The binder covered a mixed surface of a fungal ribosomal protein/NADH dehydrogenase domain-containing protein: an exposed strand edge, a helix beside it with hydrophobic side chains and lysines, and the neighbouring loops. All structures and outcomes below were computed, so they are plausible predictions that no measurement has confirmed.

Target sequence: MASALRKALPAAVREIRILACQTSEQSAGARNFIQKAYLDVKKANPDLPIMFREAQGTPARAFVRLERGVERQVSLSGAADSAEVEKRIASILPS

Starting 77-residue minibinder: DRAIEALRNAYQILKFMLGEKERKELDKIMRRLEEKGYFRARTKSSHRIIFEALEKVAKANGYNIKKFFWGYDAILQ

In silico complex, binder last:
């Protein structure tokens, strides 16, 4: 199983925010990530704030705040599981 | 207030772990606490009241709410 975020992430990563819907199919991967991966990602990155916001009907989305006020985002809509969510979030992290 | 931010995040995480019925019950409890001003009070006693409410619901559903707090979030522990 892919584990792209279950390791120490670049120091430039300051915060991750995830929006998801409790019921929609498009948020299924985001829900899977919260349920199955979040604790391992938190364990590997104990000082990194990983914030969640639930809103009915919201398109699933991740925001990554980097140093110097830089922010990137990626759609999580339609991701089938945590592996895909982790891959999409990893795609917007600095090298 | 980092404590309130951490408590709100733990609430959000717990919502995603629970089934629909339990989530709605949790929302009712949290709405009542917000109406009473506990999220605005910024005192140790208000933080403890929110935490204990979350802990009670989490425990009843097989979760240890303290596992939602480590690193940054561990300020409450």
């Amino acid at each position: 199983m892919a584990s792209a975020l279950r390791k120490a992430l670049p120091a430039a990563v300051r915060e991750i925010r995830i929006l998801a819907c409790q019921t929609s199919e498009q948020s299924a991967g985001a829900r899977n990530f919260i349920q199955k991966a979040y604790l391992d990602v938190k364990k590997a990155n104990p000082d990194l704030p990983i914030m969640f916001r639930e809103a009915q009907g919201t398109p699933a989305r991740a925001f990554v705040r980097l140093e110097r006020g830089v922010e990137r985002q990626v759609s999580l809509s339609g991701a089938a599981d945590s592996a895909e969510v982790e891959k999409r979030i990893a795609s917007i992290l600095p090298s | 207030d980092r404590a309130i931010e951490a408590l709100r995040n733990a609430y959000q995480i717990l919502k995603f772990m629970l089934g629909e019925k339990e989530r709605k019950e949790l929302d009712k409890i949290m709405r009542r606490l917000e109406e009473k001003g506990y999220f605005r009070a910024r005192t140790k006693s208000s933080h403890r009241i929110i935490f204990e409410a979350l802990e009670k619901v989490a425990k009843a559903n097989g979760y240890n709410i303290k596992k939602f707090f480590w690193g940054y979030d561990a300020i409450l522990q």

The binder's first helix made most of the starting contacts. Each design was built on, and compared with, the best one so far, called the incumbent.

## Design 1: Lys36Arg and Trp70Phe

Binder Lys36, in helix 2, had no lasting target contact, while Trp70, in a loop near the C-terminus, rested against target Lys42. The substitutions were predicted to be tolerated, and the start remained the incumbent. Phe70 kept that contact and added target Leu48, Pro49 and Ile50, so touching more residues brought no evident benefit.

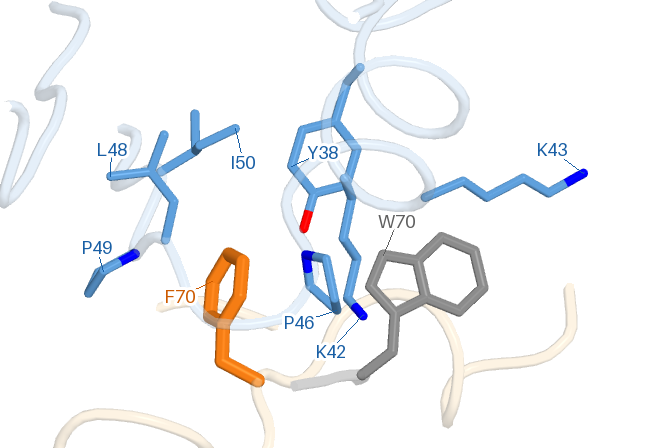
Trp70Phe, with the old side chain gray, the new one orange, and target residues including Lys42, Leu48, Pro49 and Ile50 blue. Dashes in these pictures mark polar contacts in a single prediction; some don't hold up in repeat predictions, and the text doesn't count them.

## Design 2: Trp70Arg and Gly71Tyr

Trp70 leaned on target Lys42, and Gly71 shared a backbone-to-backbone hydrogen bond with target Pro46. This design ranked better and became the incumbent. Arg70 lay against Pro46 and formed a salt bridge with target Asp47, which Tyr71 only grazed. The charge pair may have helped, although neither substitution was tested alone.

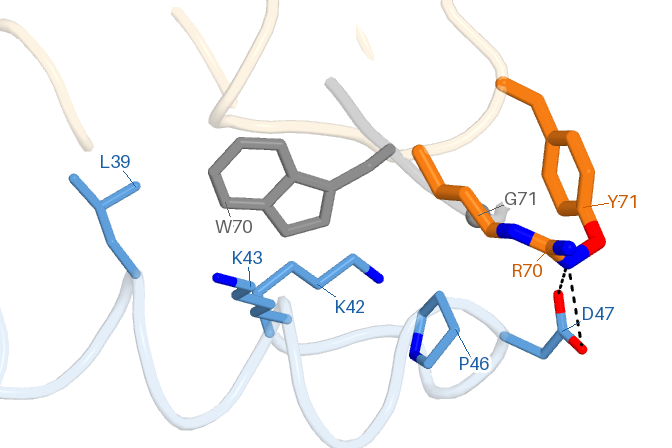
Trp70Arg and Gly71Tyr beside target Lys42, Pro46 and Asp47.

## Design 3: Gln12Ala, Arg23Gln and Tyr71His

In helix 1, Gln12 touched target Phe52 and hydrogen-bonded to the backbone of target Glu54. Arg23, in helix 2, bonded to and lay against target Gln22, while Tyr71 brushed target Asp47. The result was inferior by the score. Ala12 kept only the Phe52 contact, Gln23 kept only the hydrogen bond, and His71 made glancing contacts. Several small losses probably added up.

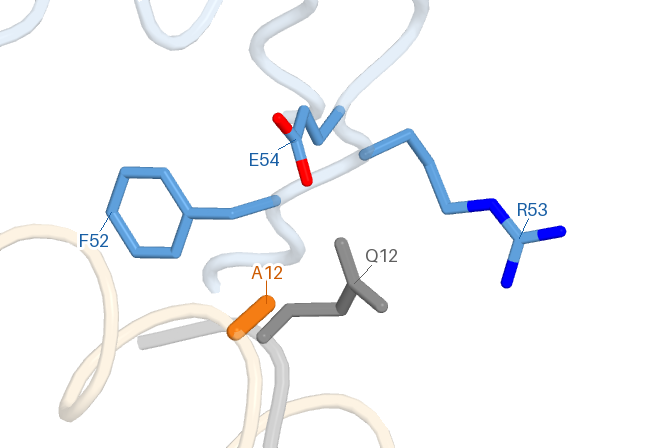
Gln12Ala near target Phe52, Arg53 and Glu54.

## Design 4: Met17Ala and Phe68Asp

Met17, in helix 1, covered target Ile34 and Gln35. Phe68, in helix 4, touched target Leu39 and hydrogen-bonded through its backbone to target Tyr38. The modelled interaction became much weaker. Ala17 scarcely reached its neighbours, Asp68 remained against Leu39, and binder Arg70 lost its salt bridge. Removing hydrophobic bulk and placing a charge beside leucine were both plausible costs.

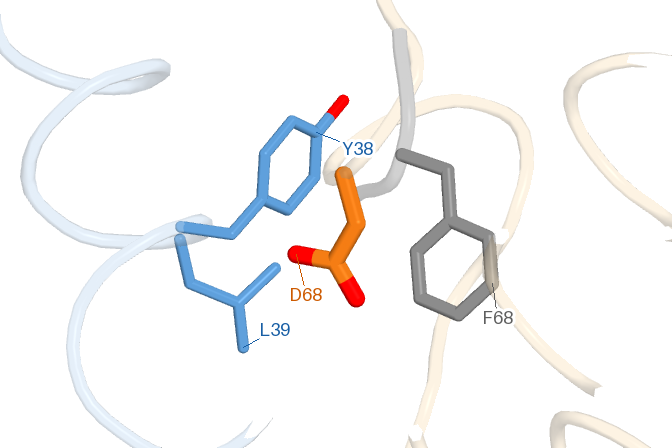
Phe68Asp beside target Tyr38 and Leu39.

## Design 5: Lys67Val and Arg70Val

Lys67, in helix 4, skimmed target Leu39 and Lys42, while Arg70 engaged target Pro46 and Asp47. This pair was predicted to be highly damaging. Val67 settled against Leu39 and Val70 against target Pro49, but the salt bridge and binder Phe68's hydrogen bond disappeared. The new nonpolar contacts apparently could not compensate.

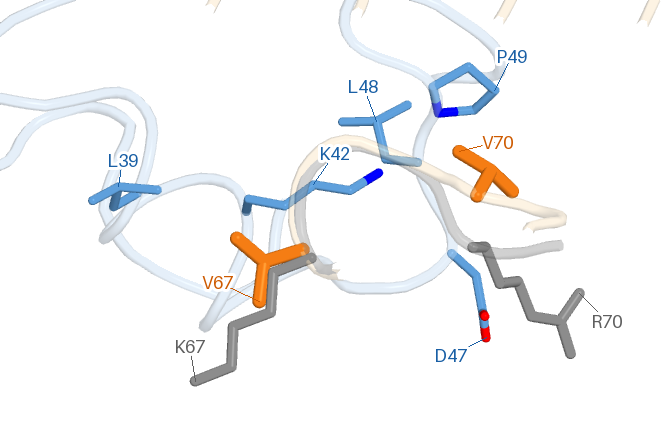
Arg70Val and Lys67Val near target Leu39, Asp47 and Pro49, with the old binder overlaid on the new pose.

## Design 6: Phe16Tyr and Met17His

Phe16, in helix 1, sat among target Ala20, Gln22, Arg31, Ile34 and Glu54, with Met17 against target Ile34 and Gln35. The ranking was essentially unchanged, so the incumbent stayed. Tyr16 hydrogen-bonded to Glu54, and His17 to the backbone of Ile34 and Gln35. Binder Gln12 and Arg23 lost their hydrogen bonds, however, which may have cancelled any gain.

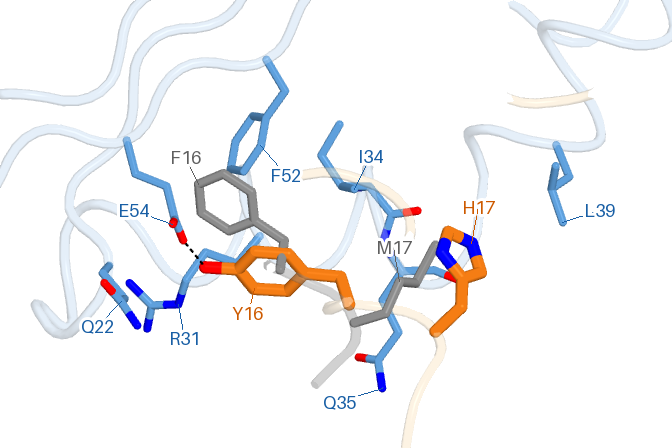
Phe16Tyr and Met17His among target Arg31, Ile34, Gln35 and Glu54.

## Design 7: Glu5Ser, Ile13Thr and Arg23Ile

In helix 1, Glu5 paired with target Arg17 and touched target Met51, while Ile13 lay against target Tyr38 and Phe52. Arg23 bonded to target Gln22. The design ranked far worse and could not be placed reliably on the target. A small polar threonine may suit that aromatic patch poorly, but the other substitutions also removed interacting groups.

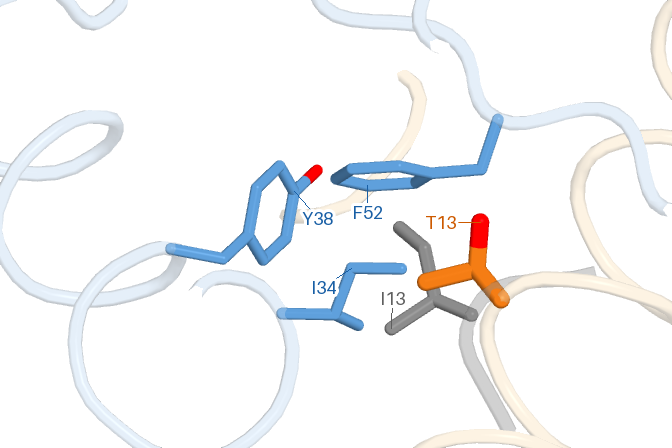
Ile13Thr with target Ile34, Tyr38 and Phe52.

## Design 8: Met17Thr and Arg70Phe

Met17 contacted target Ile34 and Gln35, and Arg70 held its salt bridge to target Asp47. The variant was a much poorer predicted binder. Thr17 hardly reached the target helix, while Phe70 met target Pro49 and Met51 and bonded through its backbone to target Lys42. Shorter reach at 17, the missing charge at 70, or both could have been responsible.

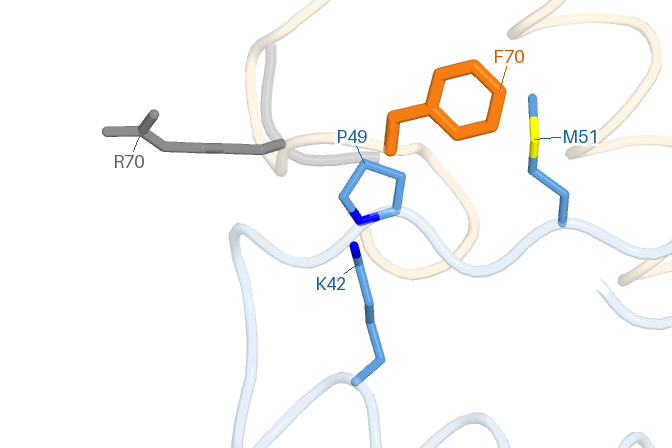
Arg70Phe near target Lys42, Pro49 and Met51, with the old binder overlaid on the new pose.

## Design 9: Gln12Thr and Phe68Ile

Gln12 contacted target Phe52 and Glu54, and Phe68 contacted target Tyr38 and Leu39. The substitutions were predicted to be advantageous, and both were carried forward. Thr12 lay along target Phe52 and Arg53, Ile68 touched its neighbours only lightly, and binder Met17 moved from target Gln35 to Leu39. Smaller side chains may have let the helices settle differently, though the contacts did not clearly explain the gain.

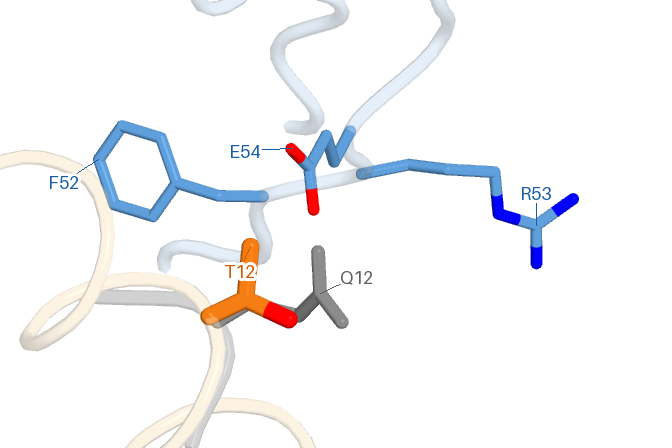
Gln12Thr alongside target Phe52, Arg53 and Glu54.

## Design 10: Met17Leu, Arg23Tyr and Tyr71Glu

Met17 now rested on target Leu39, Arg23 bonded to target Gln22, and Tyr71 leaned on target Lys42. The modelled interaction weakened. Leu17 contacted target Ile34 and Gln35, Tyr23 touched Gln22 without a hydrogen bond, and Glu71 formed a salt bridge with Lys42. That new charge pair apparently did not outweigh the losses.

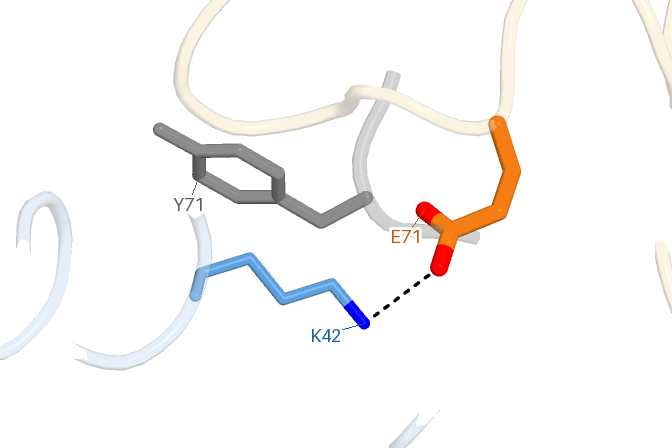
Tyr71Glu beside target Lys42, with the old binder overlaid on the new pose.

## Design 11: Thr12Glu, Arg70Trp and Tyr71Gly

Thr12 touched target Phe52 and Arg53, Arg70 grazed target Lys43, and Tyr71 lay on target Lys42. This combination was far inferior by the score and gave no dependable pose. Glutamate at 12 might have been repelled by nearby target Glu54, but that remained a guess.

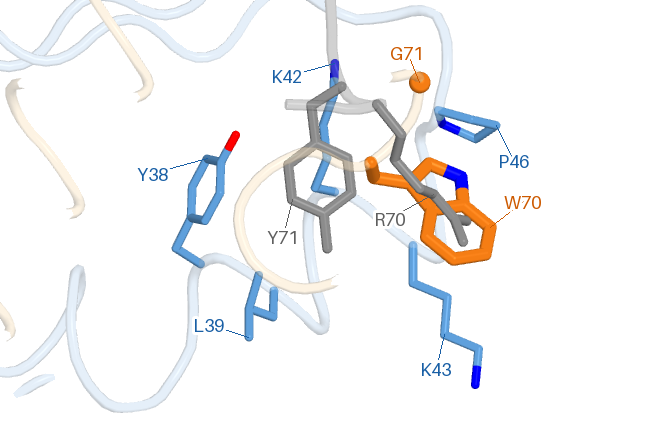
Arg70Trp and Tyr71Gly with target Lys42, Lys43 and Pro46.

## Design 12: Thr12Leu and Tyr71Leu

Leucines replaced Thr12, on target Phe52 and Arg53, and Tyr71, on target Lys42. The design ranked much worse. Both leucines made only marginal contact, and binder Phe16 lost touch with target Glu54. Shape at these positions probably mattered more than hydrophobicity alone.

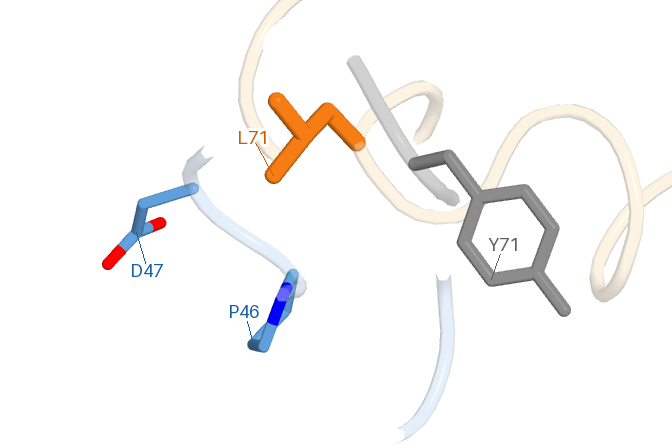
Tyr71Leu near target Pro46 and Asp47, with the old binder overlaid on the new pose.

## Design 13: Lys15Arg, Tyr71Gly and Asp73Pro

Lys15, in helix 1, formed a salt bridge with target Glu54. In the loop, Tyr71 touched target Lys42 and Asp73 had no regular partner. The modelled interaction grew stronger, making this the incumbent.

Arg15 kept the bridge and hydrogen-bonded through its backbone to target Gln22. Gly71 and Pro73 had little or no target contact, yet binder Arg70 gained a hydrogen bond from its backbone to Lys42 and settled against target Lys43. Glycine permits unusual backbone angles and proline restricts them, so together they may have reshaped the loop, though their effect could not be separated from Arg15's.

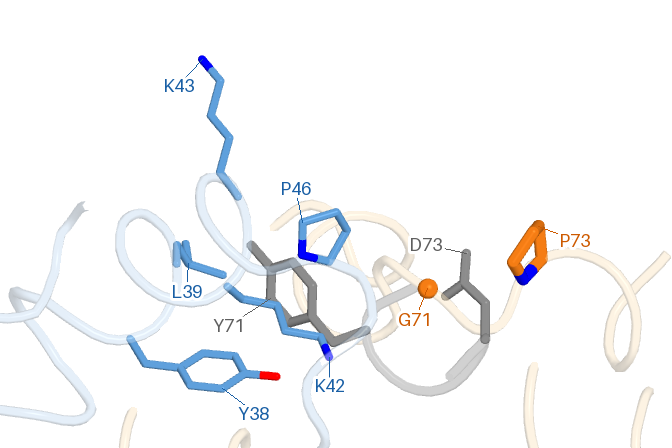
Tyr71Gly and Asp73Pro with target Lys42, Lys43 and Pro46.

## Design 14: Asn9Arg and Arg15Tyr

Asn9, in helix 1, hydrogen-bonded to the backbone of target Ile50 and Phe52, while Arg15 paired with target Glu54. The changes were predicted to be severely damaging, and the pose became uncertain. Asparagine's compact amide can both donate to and accept from a strand edge, which arginine probably could not mimic. Tyrosine also lacks the charge for a salt bridge.

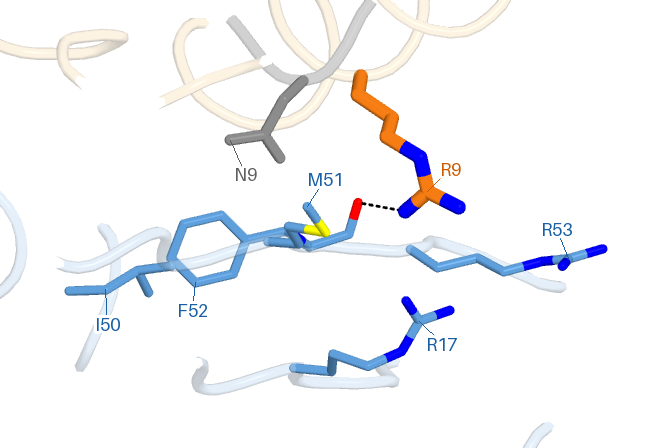
Asn9Arg with target Ile50, Met51 and Phe52.

## Design 15: Asn9Asp and Phe16Ser

Asn9 held the target's strand edge, and Phe16 filled the site around target Ala20, Arg31 and Ile34. This was a far poorer predicted binder, again with no trustworthy placement. Aspartate lacks the amide's donor and serine has little of the ring's bulk, so either loss might have been enough.

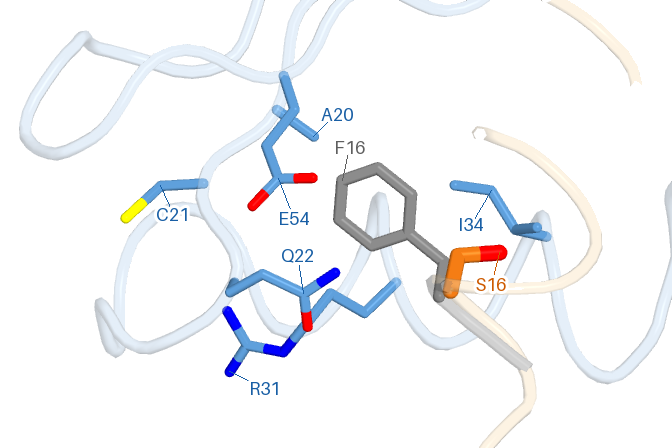
Phe16Ser among target Ala20, Gln22, Arg31 and Ile34, with the variant overlaid on the earlier design's pose.

## Design 16: Arg15Lys and Arg70Trp

Arg15 engaged target Gln22 and Glu54, while Arg70 lay across target Lys42, Lys43 and Pro46. The design ranked worse. Lys15 kept the salt bridge and Trp70 touched Lys43, but both positions lost their backbone hydrogen bonds. The arginines may have helped position the main chain.

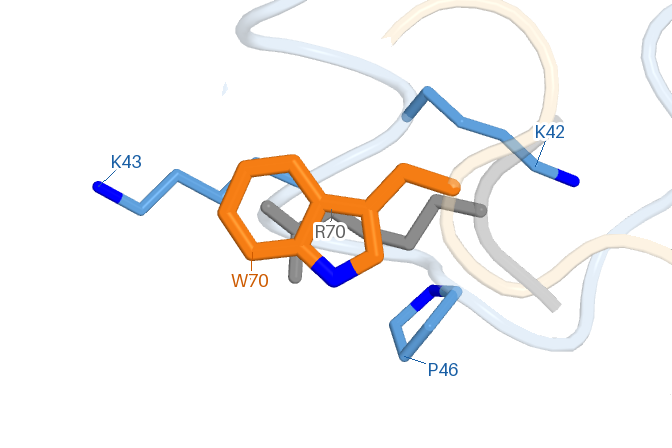
Arg70Trp beside target Lys42, Lys43 and Pro46.

## Design 17: Glu5Lys, Ile13Pro and Lys67Ile

Glu5 touched target Met51, Ile13 sat on target Tyr38 and Phe52, and Lys67 brushed target Leu39 and Lys42. The result was inferior by the score. Pro13 retained the aromatic contacts, while Lys5 and Ile67 found no stable partners. The binder shifted, losing hydrogen bonds from its Asn9, Ile68 and Arg70, possibly because proline distorted helix 1.

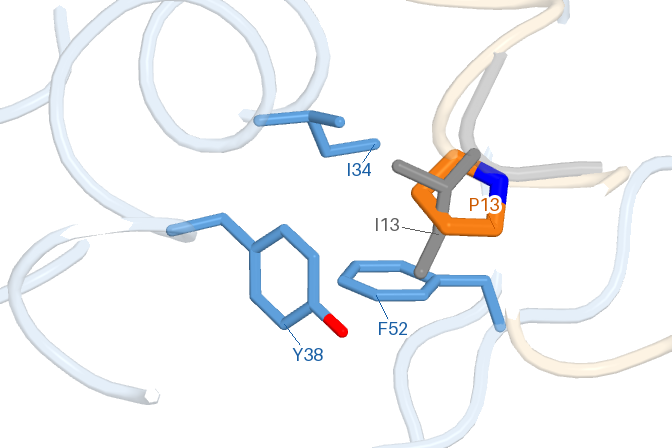
Ile13Pro near target Ile34, Tyr38 and Phe52.

## Design 18: Arg15Lys, Ile68Phe and Arg70Trp

Arg15, Ile68 and Arg70 bonded through their backbones to target Gln22, Tyr38 and Lys42, respectively. The modelled interaction became far weaker. Lys15 and Phe68 preserved those bonds, but Trp70 moved to target Leu48, Pro49 and Met51. Phe68 touched target Leu39, which binder Met17 lost. Only Ile68Phe distinguished this from design 16, suggesting that the larger ring was a liability in this setting.

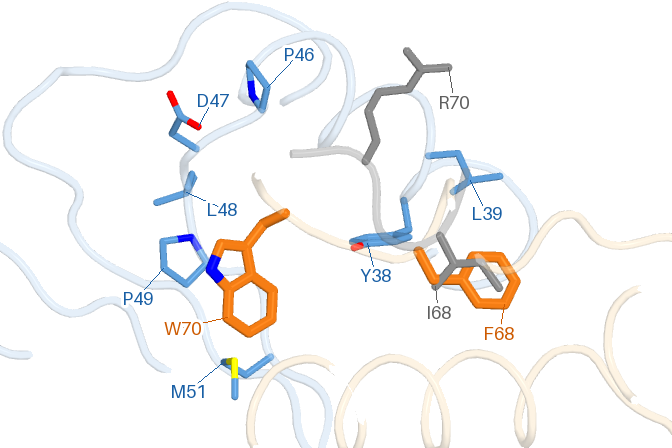
Arg70Trp and Ile68Phe near target Tyr38, Leu39, Pro49 and Met51, with the old binder overlaid on the new pose.

## Design 19: Met17Leu and Arg70Glu

Met17 spanned target Ile34 and Leu39, and Arg70 covered target Lys42, Lys43 and Pro46. The pair was predicted to be damaging. Leu17 traded Leu39 for target Gln35, and Glu70 only grazed Lys42. Although glutamate complements lysine in charge, it apparently could not replace arginine's packing and backbone bond.

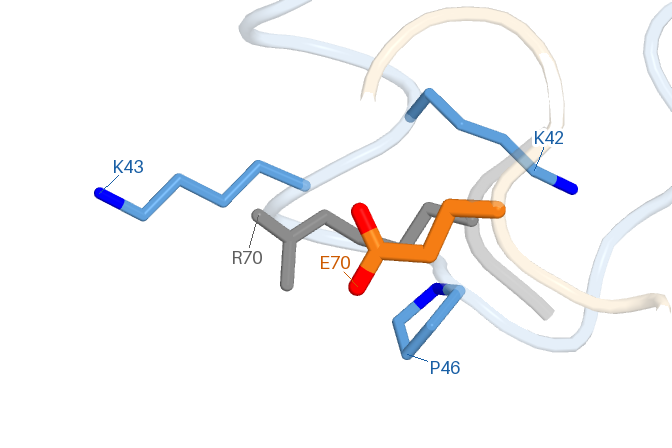
Arg70Glu near target Lys42, Lys43 and Pro46.

## What the predictions favored

Design 13 was the best overall, ranking far better than the start with a confidently predicted interface. It carried Gln12Thr, Lys15Arg, Phe68Ile, Trp70Arg and Asp73Pro, with position 71 back at glycine.

Final sequence: DRAIEALRNAYTILRFMLGEKERKELDKIMRRLEEKGYFRARTKSSHRIIFEALEKVAKANGYNIKKIFRGYPAILQ

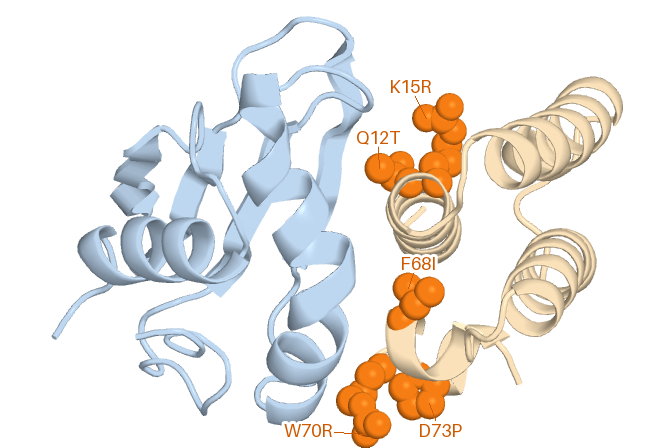
The final complex, with the target pale blue, the binder pale orange, and side chains that differ from the start as orange spheres.

Because substitutions always came in groups, preferences at single positions remained inferences. Binder helix 1 carried most of the interface. There the predictions favored an amide at 9 for the target's strand edge, compact threonine at 12, hydrophobic isoleucine at 13, and a positive charge at 15 facing target Glu54. They also favored an aromatic ring at 16 and a side chain with reach at 17, where phenylalanine with methionine and tyrosine with histidine fared alike.

Elsewhere in the binder, they favored Arg23 bonding to target Gln22, isoleucine at 68, and Arg70 in a loop containing Gly71 and Pro73. They argued against designs that replaced Asn9 or Arg70, put small residues at 16 or 17, or introduced proline into helix 1.